The target is a DUF4031 domain-containing protein from Actinomycetes: MTVYVDDMRRRANLTGRPARWSHLMADGPYAHDQLMQAALDLGLRPEWIQHEGTHREHFDVTETVRQCAIAAGIAEPISYPRQTGELLARKRITHLDTQETR

The starting binder is an antibody Fv, numbered sequentially along each chain: VH: EVQLVQSGAEVKKPGASVKVSCKASGYLFMAIDISWVRQAPGQRLEWMGYIEPLSGDTKYNEKFTGRVTITRDTSASTAYMELSSLRSEDTAVYYCAREVVGLMSEPIAALDYWGQGTLVTVSS VL: DIQMTQSPSSLSASVGDRVTITCRASQDINKYLNWYQQKPGKAPKLLLYYADKLDSGVPSRFSGSGSGTDYTLTISSLQPEDFATYFCQQSYDDPLTFGGGTKVEIK

Predicted starting complex, target first:
Amino acid sequence: MTVYVDDMRRRANLTGRPARWSHLMADGPYAHDQLMQAALDLGLRPEWIQHEGTHREHFDVTETVRQCAIAAGIAEPISYPRQTGELLARKRITHLDTQETR
Amino acid sequence: EVQLVQSGAEVKKPGASVKVSCKASGYLFMAIDISWVRQAPGQRLEWMGYIEPLSGDTKYNEKFTGRVTITRDTSASTAYMELSSLRSEDTAVYYCAREVVGLMSEPIAALDYWGQGTLVTVSS
Amino acid sequence: DIQMTQSPSSLSASVGDRVTITCRASQDINKYLNWYQQKPGKAPKLLLYYADKLDSGVPSRFSGSGSGTDYTLTISSLQPEDFATYFCQQSYDDPLTFGGGTKVEIK
Repeated sequence: MTVYVDDMRRRANLTGRPARWSHLMADGPYAHDQLMQAALDLGLRPEWIQHEGTHREHFDVTETVRQCAIAAGIAEPISYPRQTGELLARKRITHLDTQETR
Repeated sequence: EVQLVQSGAEVKKPGASVKVSCKASGYLFMAIDISWVRQAPGQRLEWMGYIEPLSGDTKYNEKFTGRVTITRDTSASTAYMELSSLRSEDTAVYYCAREVVGLMSEPIAALDYWGQGTLVTVSS
Repeated sequence: DIQMTQSPSSLSASVGDRVTITCRASQDINKYLNWYQQKPGKAPKLLLYYADKLDSGVPSRFSGSGSGTDYTLTISSLQPEDFATYFCQQSYDDPLTFGGGTKVEIK
């Protein structure tokens, strides 16, 4: 399993409907394709991807989407900010290595 | 390949009830809200309410309070809308649509996929 | 409820014309406005969201603008397939409300 969802749960309001937001991310050599497939399975729109093509690539997800992703086995929960930060650090190193070896 | 497929057309008498189904496929049904919208002949679209499929929580347009009930069956990936005490002015095409939200920094909410519509005719 | 007033209610135009449709909200909706295209006998199709963002696959001849209470949909060069009714819809507050629609007919 290489798809993760953190628990940042930062409050930001949809007009009239408060929501809490977290990050959906992936790692490994197939991270982009796995992240995109997870997003599609969850009903997210592909064009809403953030920082595409970088080690920070992710989707913003509501608490409802986060809970569904975990319950369906689409993503593993990780803790914000510690485990999220560790994941990003690993992905930054892997991203640089891939570019340099090419 | 998101799809919302609705039940077929209905003909009803005044005072009856109608229950329209909306089966979702191509995504995790529980993750995305379902709204119901109707369109009477020659009239504007009219939002009736929504359901949060994960929780089952609903919110209704006050215009329909007391007459509309929105439910879901999670094992069938299906939402339902039931409208009671039908009148001739309830003759309309009834649509389900999913409401997606996407960006924390620019919260976006839109009805991005719609069912094909269900014509409900109430004979006066 | 937020009232959405759309104009014109209908128009006729030739292929290649620039078409402008306006939508006014009864209060500030802070760009939480979507546009839909509906062809006869079909469900609405999302066209633009958040006032000016094109849905995936929508031709670049469609554009949106506006803020506050006043919003505009523009078709820069009308094509035969653009024959349809166009609706605005606010997503600022419940109940969600729609404009009355603008029927675009091709000459």

Every structure and binding outcome here is a computed prediction, and nothing has been measured.

Problem: Heavy E52 just grazes target T64. Please, what is the expected effect on binding of E to D at heavy position 52?

Solution: It is expected to diminish binding greatly. The mutant cannot be placed on the target with confidence and is set aside. Aspartate keeps the charge and is only one carbon shorter, so this faint contact does not explain the loss.

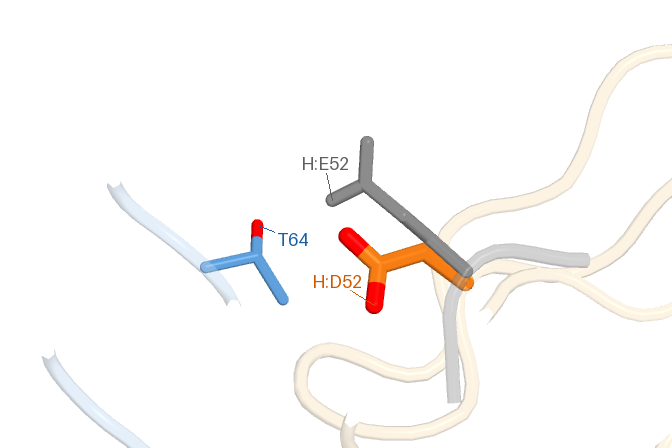
E to D at heavy position 52 beside target T64, with the old side chain gray, the new one orange and the target blue. The close-ups each come from a single predicted structure, whose polar contacts are dashed; the text goes by what most predictions agree on, which may be fewer bonds.

Problem: Heavy R98 lies against target G43 and hydrogen bonds to its backbone, close to the like charge of target R45. Would R to T at heavy position 98 tighten or loosen the grip?

Solution: Loosen it sharply, the prediction says, so R98 stays. No reliable bound arrangement emerges. Threonine removes a possible repulsion, but is probably too short to reach the target backbone.

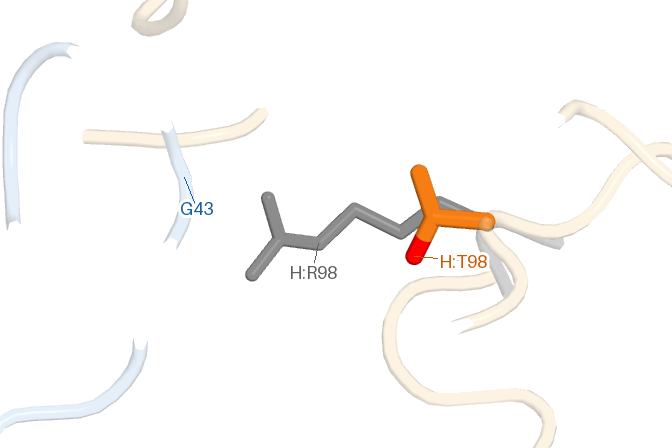
R to T at heavy position 98, with target G43.

Problem: Heavy Y50 rests against target R17. Weaker or stronger: the binder with Y to K at heavy position 50?

Solution: Much weaker in the prediction, with no dependable placement, so Y50 is kept. An aromatic ring is a good neighbor for arginine, whereas lysine likely sets one positive charge against another.

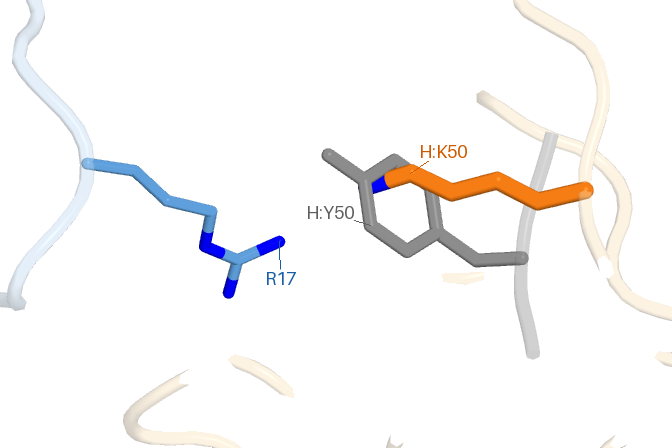
Y to K at heavy position 50, with target R17.

Problem: Heavy R98 bonds to the backbone of target G43, and heavy V100 meets target W48. Where does the mutant with R to Q at heavy position 98 and V to F at heavy position 100 belong: stronger binder, weaker binder or no change?

Solution: A far weaker predicted binder, which is dropped. Its position on the target is uncertain. Glutamine may miss the backbone bond, or phenylalanine may crowd the tryptophan, but the two effects cannot be separated here.

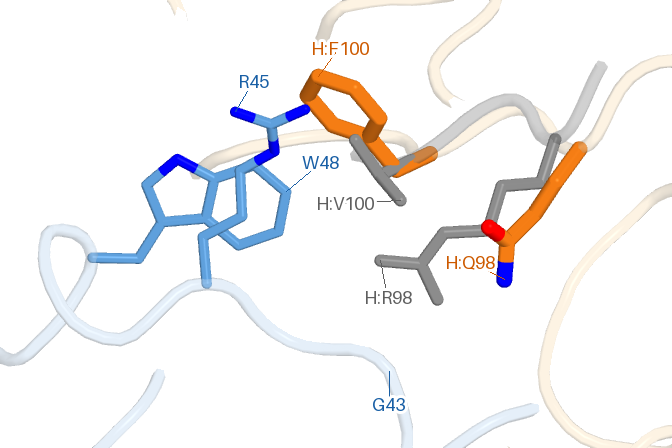
R to Q at heavy position 98 and V to F at heavy position 100, with target G43, R45 and W48.

Problem: Heavy G102 brushes target W21, W48 and D60, while light Y92 leans on target T15 and hydrogen bonds to it through its own backbone. Briefly, what should we expect from G to D at heavy position 102 with Y to F at light position 92?

Solution: Binding is expected to fall steeply, and neither replacement is kept. No trustworthy complex appears. Phenylalanine retains the ring and backbone, so suspicion falls on the new negative charge near target D60, though neither change is tested alone.

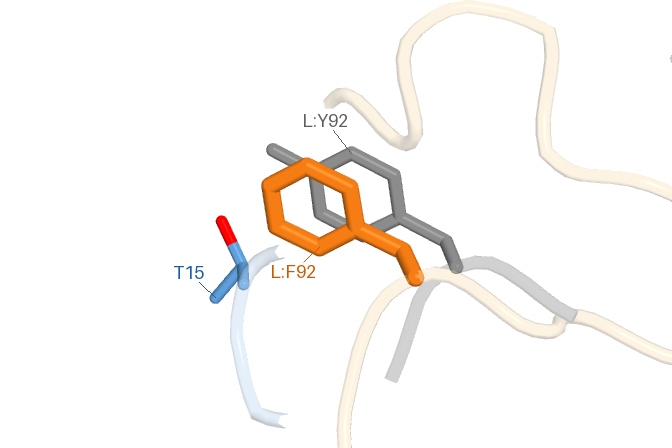
Y to F at light position 92, with target T15.

Problem: Heavy E99 forms a salt bridge with target R17. Would E to Q at heavy position 99 tighten or loosen the hold on the target?

Solution: Tighten it, by prediction, and this mutant becomes the best design so far. Glutamine only skims target R17, while light Y49 now settles against target W48. The salt bridge appears dispensable, perhaps because light D94 already pairs with that arginine and a neutral amide costs less to bury.

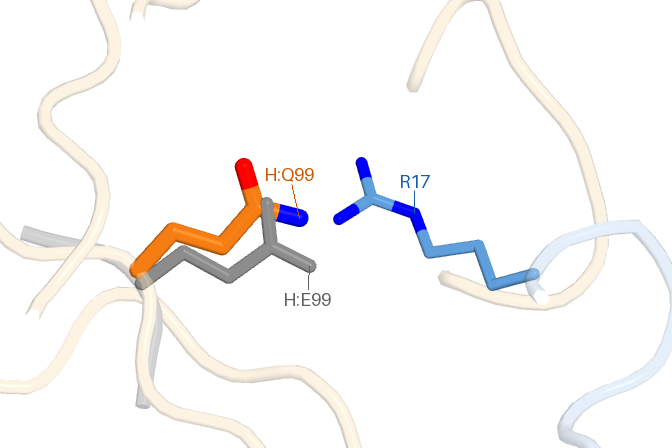
E to Q at heavy position 99, with target R17.

Problem: Heavy M30 lightly touches target T64 and C68, and heavy A109 has no lasting target contact. Weaker or stronger: the binder with M to A at heavy position 30 and A to S at heavy position 109?

Solution: Stronger, as computed, and both join the best design so far. Heavy A30 keeps the same faint contacts, heavy S109 stays clear of the target, and heavy V100 gains contact with target R45. A small adjustment of the loops may be responsible, but neither replacement can take the credit alone.

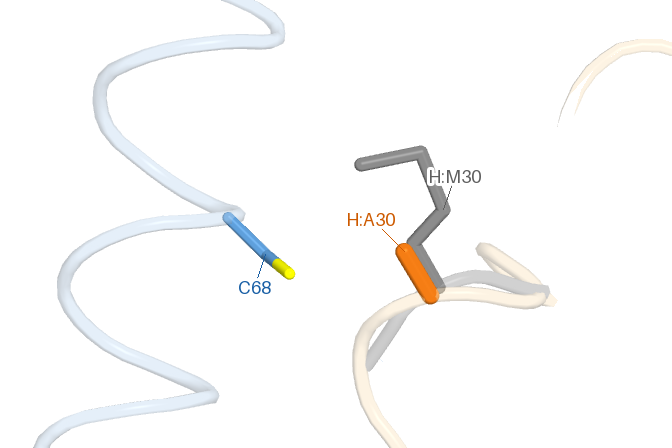
M to A at heavy position 30, with target C68.

Problem: Heavy I32 sits against target G43. Which bin takes I to F at heavy position 32: stronger binder, weaker binder or no change?

Solution: Weaker binder, by a wide predicted margin, so I32 remains. The ring reaches target G43, L44 and V65, but heavy Y27 and R98 lose their packing against target G43, and heavy M104 leaves target R10. The extra bulk may win its contacts at its neighbors' expense.

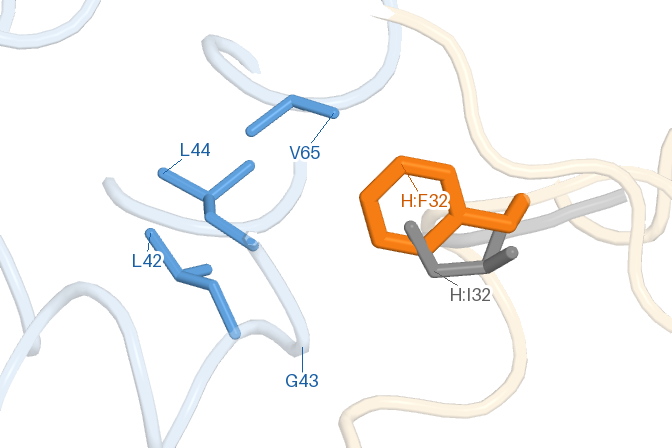
I to F at heavy position 32, with target L42, G43, L44 and V65.

Problem: Heavy I32 contacts target G43, and light D93 just reaches target G16. In short, what is the expected effect of I to F at heavy position 32 together with D to S at light position 93?

Solution: Essentially no effect is expected, and the best design so far stands. The ring again meets target G43, L44 and V65, heavy Y27 and R98 again lose their packing, and the serine grazes target T15 and G16. Heavy D33 gains a salt bridge with target R17, and heavy L103 moves from target W48 to W21 and D60. The serine seems to offset the ring's cost, possibly through these indirect shifts.

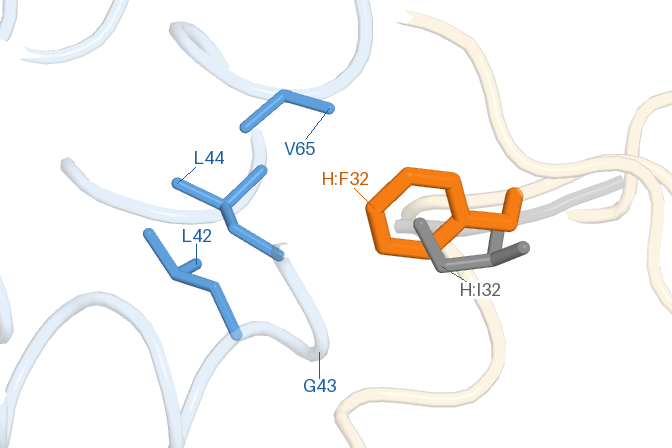
I to F at heavy position 32 in the double mutant, with target L42, G43, L44 and V65.

Problem: Heavy M104 nestles among target M8, R10, W21 and D60, and its backbone hydrogen bonds to that aspartate. Would M to I at heavy position 104 tighten or loosen the grip?

Solution: The modelled grip tightens, and the replacement enters the best design so far. Isoleucine gives up those contacts for target W48, while heavy L103 leaves that tryptophan for target A12, W21 and D60. The neighbors roughly trade partners, which plausibly fits each branched side chain against a tryptophan.

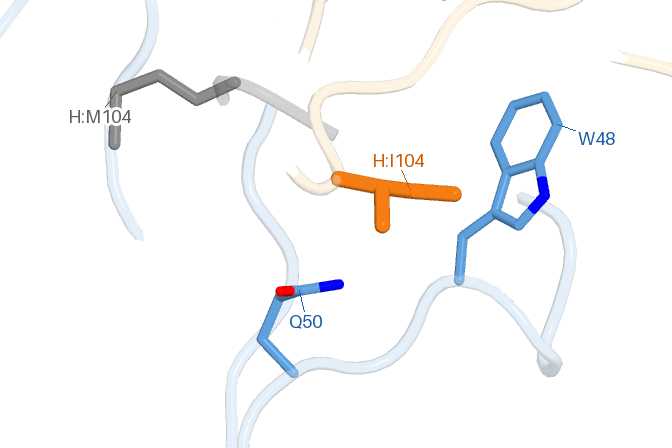
M to I at heavy position 104, with the old binder laid onto the new pose beside target W48 and Q50.

Problem: Heavy V100 presses against target R45 and W48. Weaker or stronger: the binder with V to A at heavy position 100?

Solution: Predicted weaker, so valine stays. Alanine keeps both partners, but heavy L103 abandons target A12, W21 and D60 for W48 and Q50, and heavy I104 picks up target R10. Valine's bulk may help hold the loop in its favored arrangement.

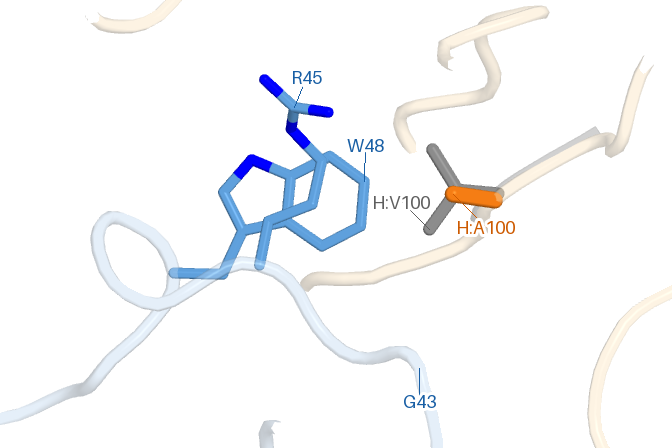
V to A at heavy position 100, with target G43, R45 and W48.

Problem: With heavy I104 now in place, heavy I32 still lies against target G43. How would you sort I to F at heavy position 32 here: stronger binder, weaker binder or no change?

Solution: Weaker binder, as modelled, and it is not adopted. The ring touches target G43, L44 and V65, this time with no contacts lost elsewhere. Displaced neighbors therefore cannot be the whole story, and the contacts leave this loss unexplained.

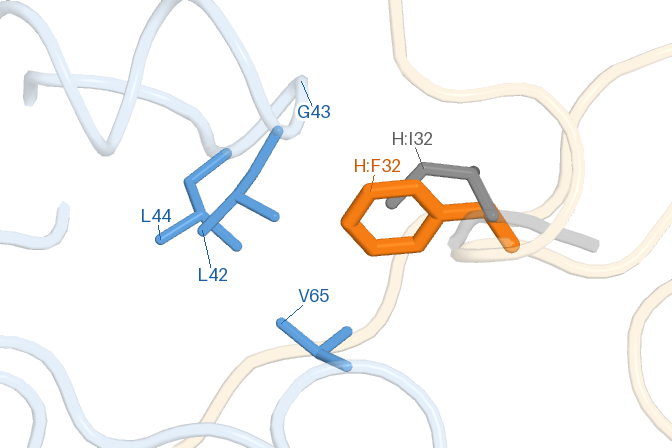
I to F at heavy position 32, beside target L42, G43, L44 and V65.

Problem: Heavy A110 makes no consistent contact with the target. A short answer, if you would: what should A to M at heavy position 110 do to binding?

Solution: It is expected to diminish binding severely, so alanine is retained. Methionine reaches target W48, and heavy E52 gains a hydrogen bond to target T64. These gains do not account for the result, though a long side chain might strain the base of the loop.

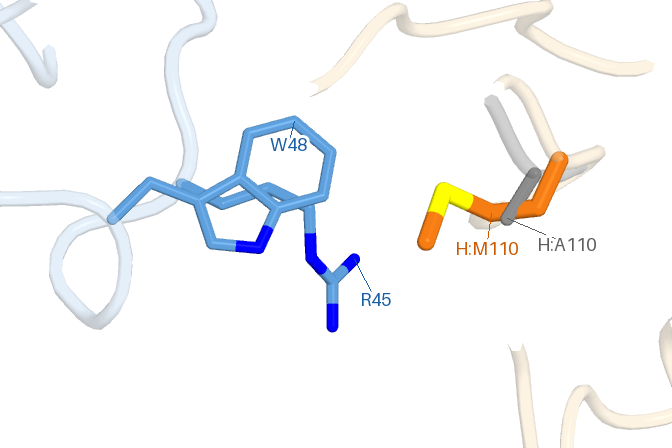
A to M at heavy position 110, with target R45 and W48.

Problem: Heavy V100 contacts target R45 and W48, and light D93 skims target T15 and G16. Would V to A at heavy position 100 with D to S at light position 93 tighten or loosen the hold?

Solution: Loosen it, by prediction, and neither is carried forward. Alanine keeps its partners, serine brushes only target T15, and heavy E52 bonds to target T64. Heavy L103 again leaves target A12, W21 and D60 for W48 and Q50. This resembles the alanine mutant alone, suggesting that the serine is no general remedy.

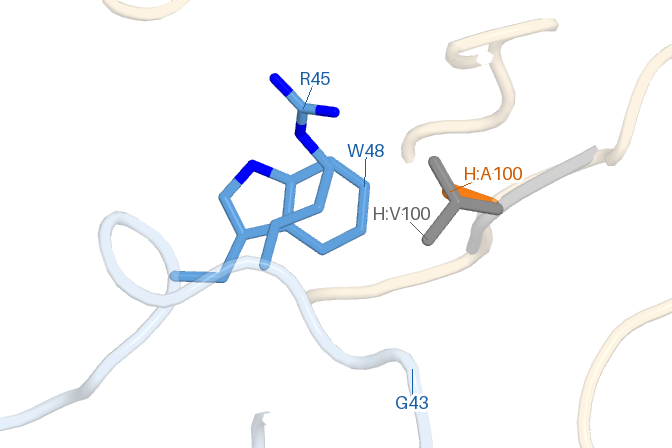
V to A at heavy position 100 in the double mutant, with target G43, R45 and W48.

Problem: Light Y49, a framework residue, both hydrogen bonds to target W48 and lies against it. Weaker or stronger: the binder with Y to S at light position 49?

Solution: Far weaker, as computed, so tyrosine stays. Serine has no lasting contact with the target. It offers a hydroxyl too, but presumably lacks the reach and broad surface that the ring provides.

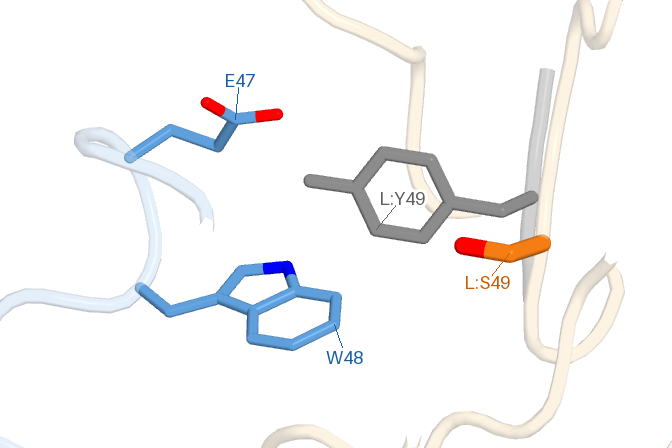
Y to S at light position 49, with target E47 and W48.

Problem: Heavy S105 has no regular partner on the target. Which bin fits S to G at heavy position 105: stronger binder, weaker binder or no change?

Solution: A much weaker predicted binder, which is discarded. No convincing bound position is found. Direct contacts offer no explanation, but glycine may make the loop carrying heavy L103 and I104 too flexible.

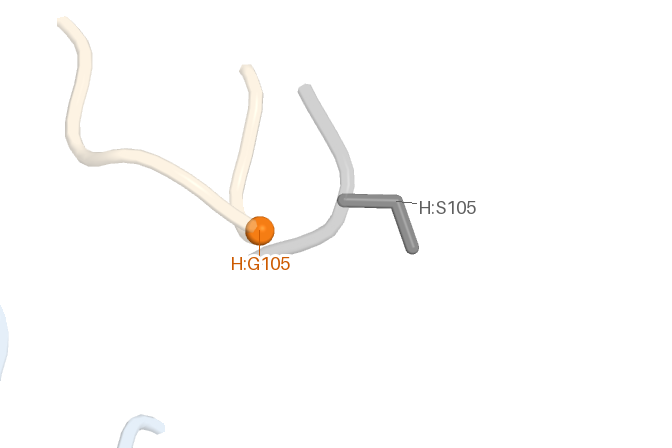
S to G at heavy position 105, with no target residue near enough to draw.

Problem: Heavy L28 shares a backbone-to-backbone hydrogen bond with target D41 and rests on target L42 and C68. In brief, what is the expected effect of L to V at heavy position 28?

Solution: No appreciable effect is expected, and leucine is left in place. Valine preserves all these contacts, probably because the bond needs only the backbone and a smaller nonpolar side chain still covers the patch.

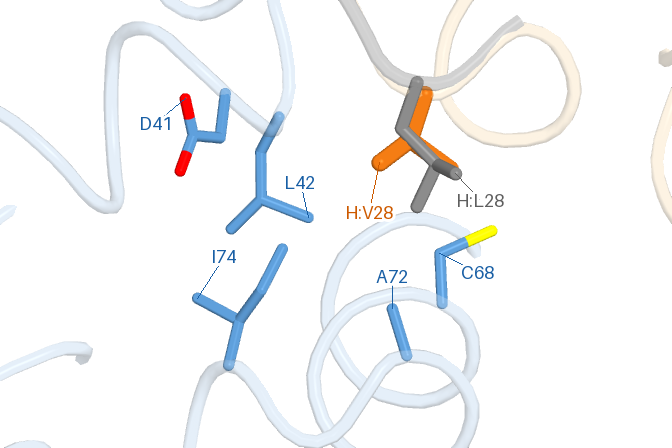
L to V at heavy position 28, with target D41, L42, C68, A72 and I74.

Problem: In the best design so far, heavy Q99 hydrogen bonds to target R17. Would Q to H at heavy position 99 tighten or loosen the grip?

Solution: The predicted grip loosens greatly, so glutamine is kept. Histidine only grazes target R17, heavy V100 loses target R45, and heavy V101 loses target L14. The rigid ring probably cannot mimic the flexible amide and disturbs the adjoining residues.

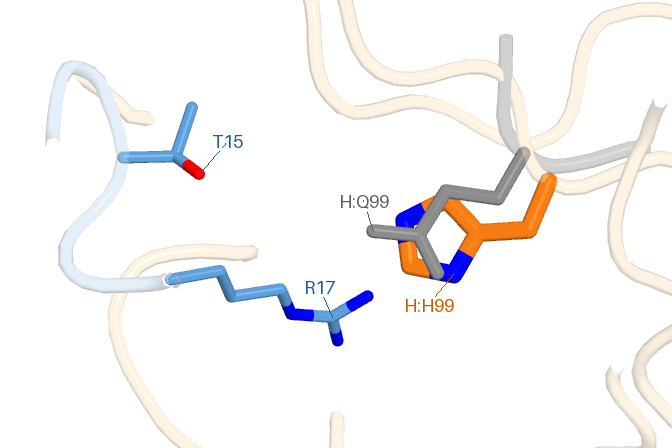
Q to H at heavy position 99, with target T15 and R17.

The best design overall is predicted to bind far better than the start, with a confidently modelled interface. Its replacements are all in the heavy chain: M to A at position 30, E to Q at position 99, M to I at position 104 and A to S at position 109.

Its sequence is: VH: EVQLVQSGAEVKKPGASVKVSCKASGYLFAAIDISWVRQAPGQRLEWMGYIEPLSGDTKYNEKFTGRVTITRDTSASTAYMELSSLRSEDTAVYYCARQVVGLISEPISALDYWGQGTLVTVSS VL: DIQMTQSPSSLSASVGDRVTITCRASQDINKYLNWYQQKPGKAPKLLLYYADKLDSGVPSRFSGSGSGTDYTLTISSLQPEDFATYFCQQSYDDPLTFGGGTKVEIK

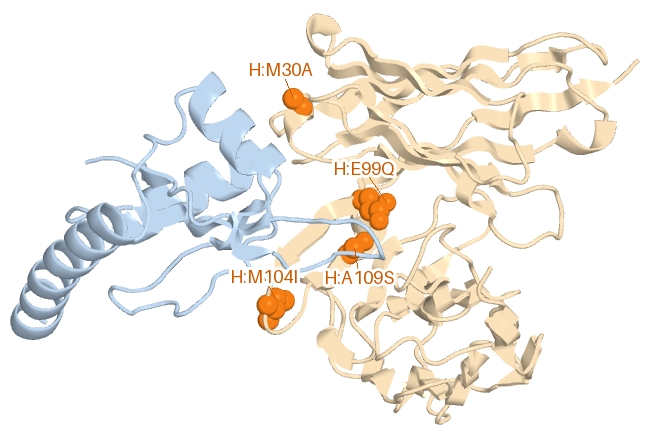
The whole final complex, with the target pale blue, the binder pale orange and the side chains that differ from the start as orange spheres.

What, then, does this target want? The predictions favor branched nonpolar side chains around its tryptophans: heavy V101 and L103 at target W21, and heavy V100, I104 and I108 at target W48, joined by the ring and hydroxyl of light Y49. Around target R17 they favor aromatic heavy Y50 and neutral heavy Q99, alongside acidic light D94. Heavy R98 supplies a long hydrogen bond donor for the backbone of target G43, while heavy D112 and light D55, neither of them varied, pair with target R45. At heavy position 28, leucine or valine serves.

The predictions argue against lysine at heavy position 50, histidine at 99, glycine at 105, added bulk at 32 or 110, and shorter side chains at heavy positions 52, 98 and 100 or light position 49. They seem to favor a well-seated heavy-chain loop over extra contacts, since a replacement can touch more of the target and still lower predicted binding.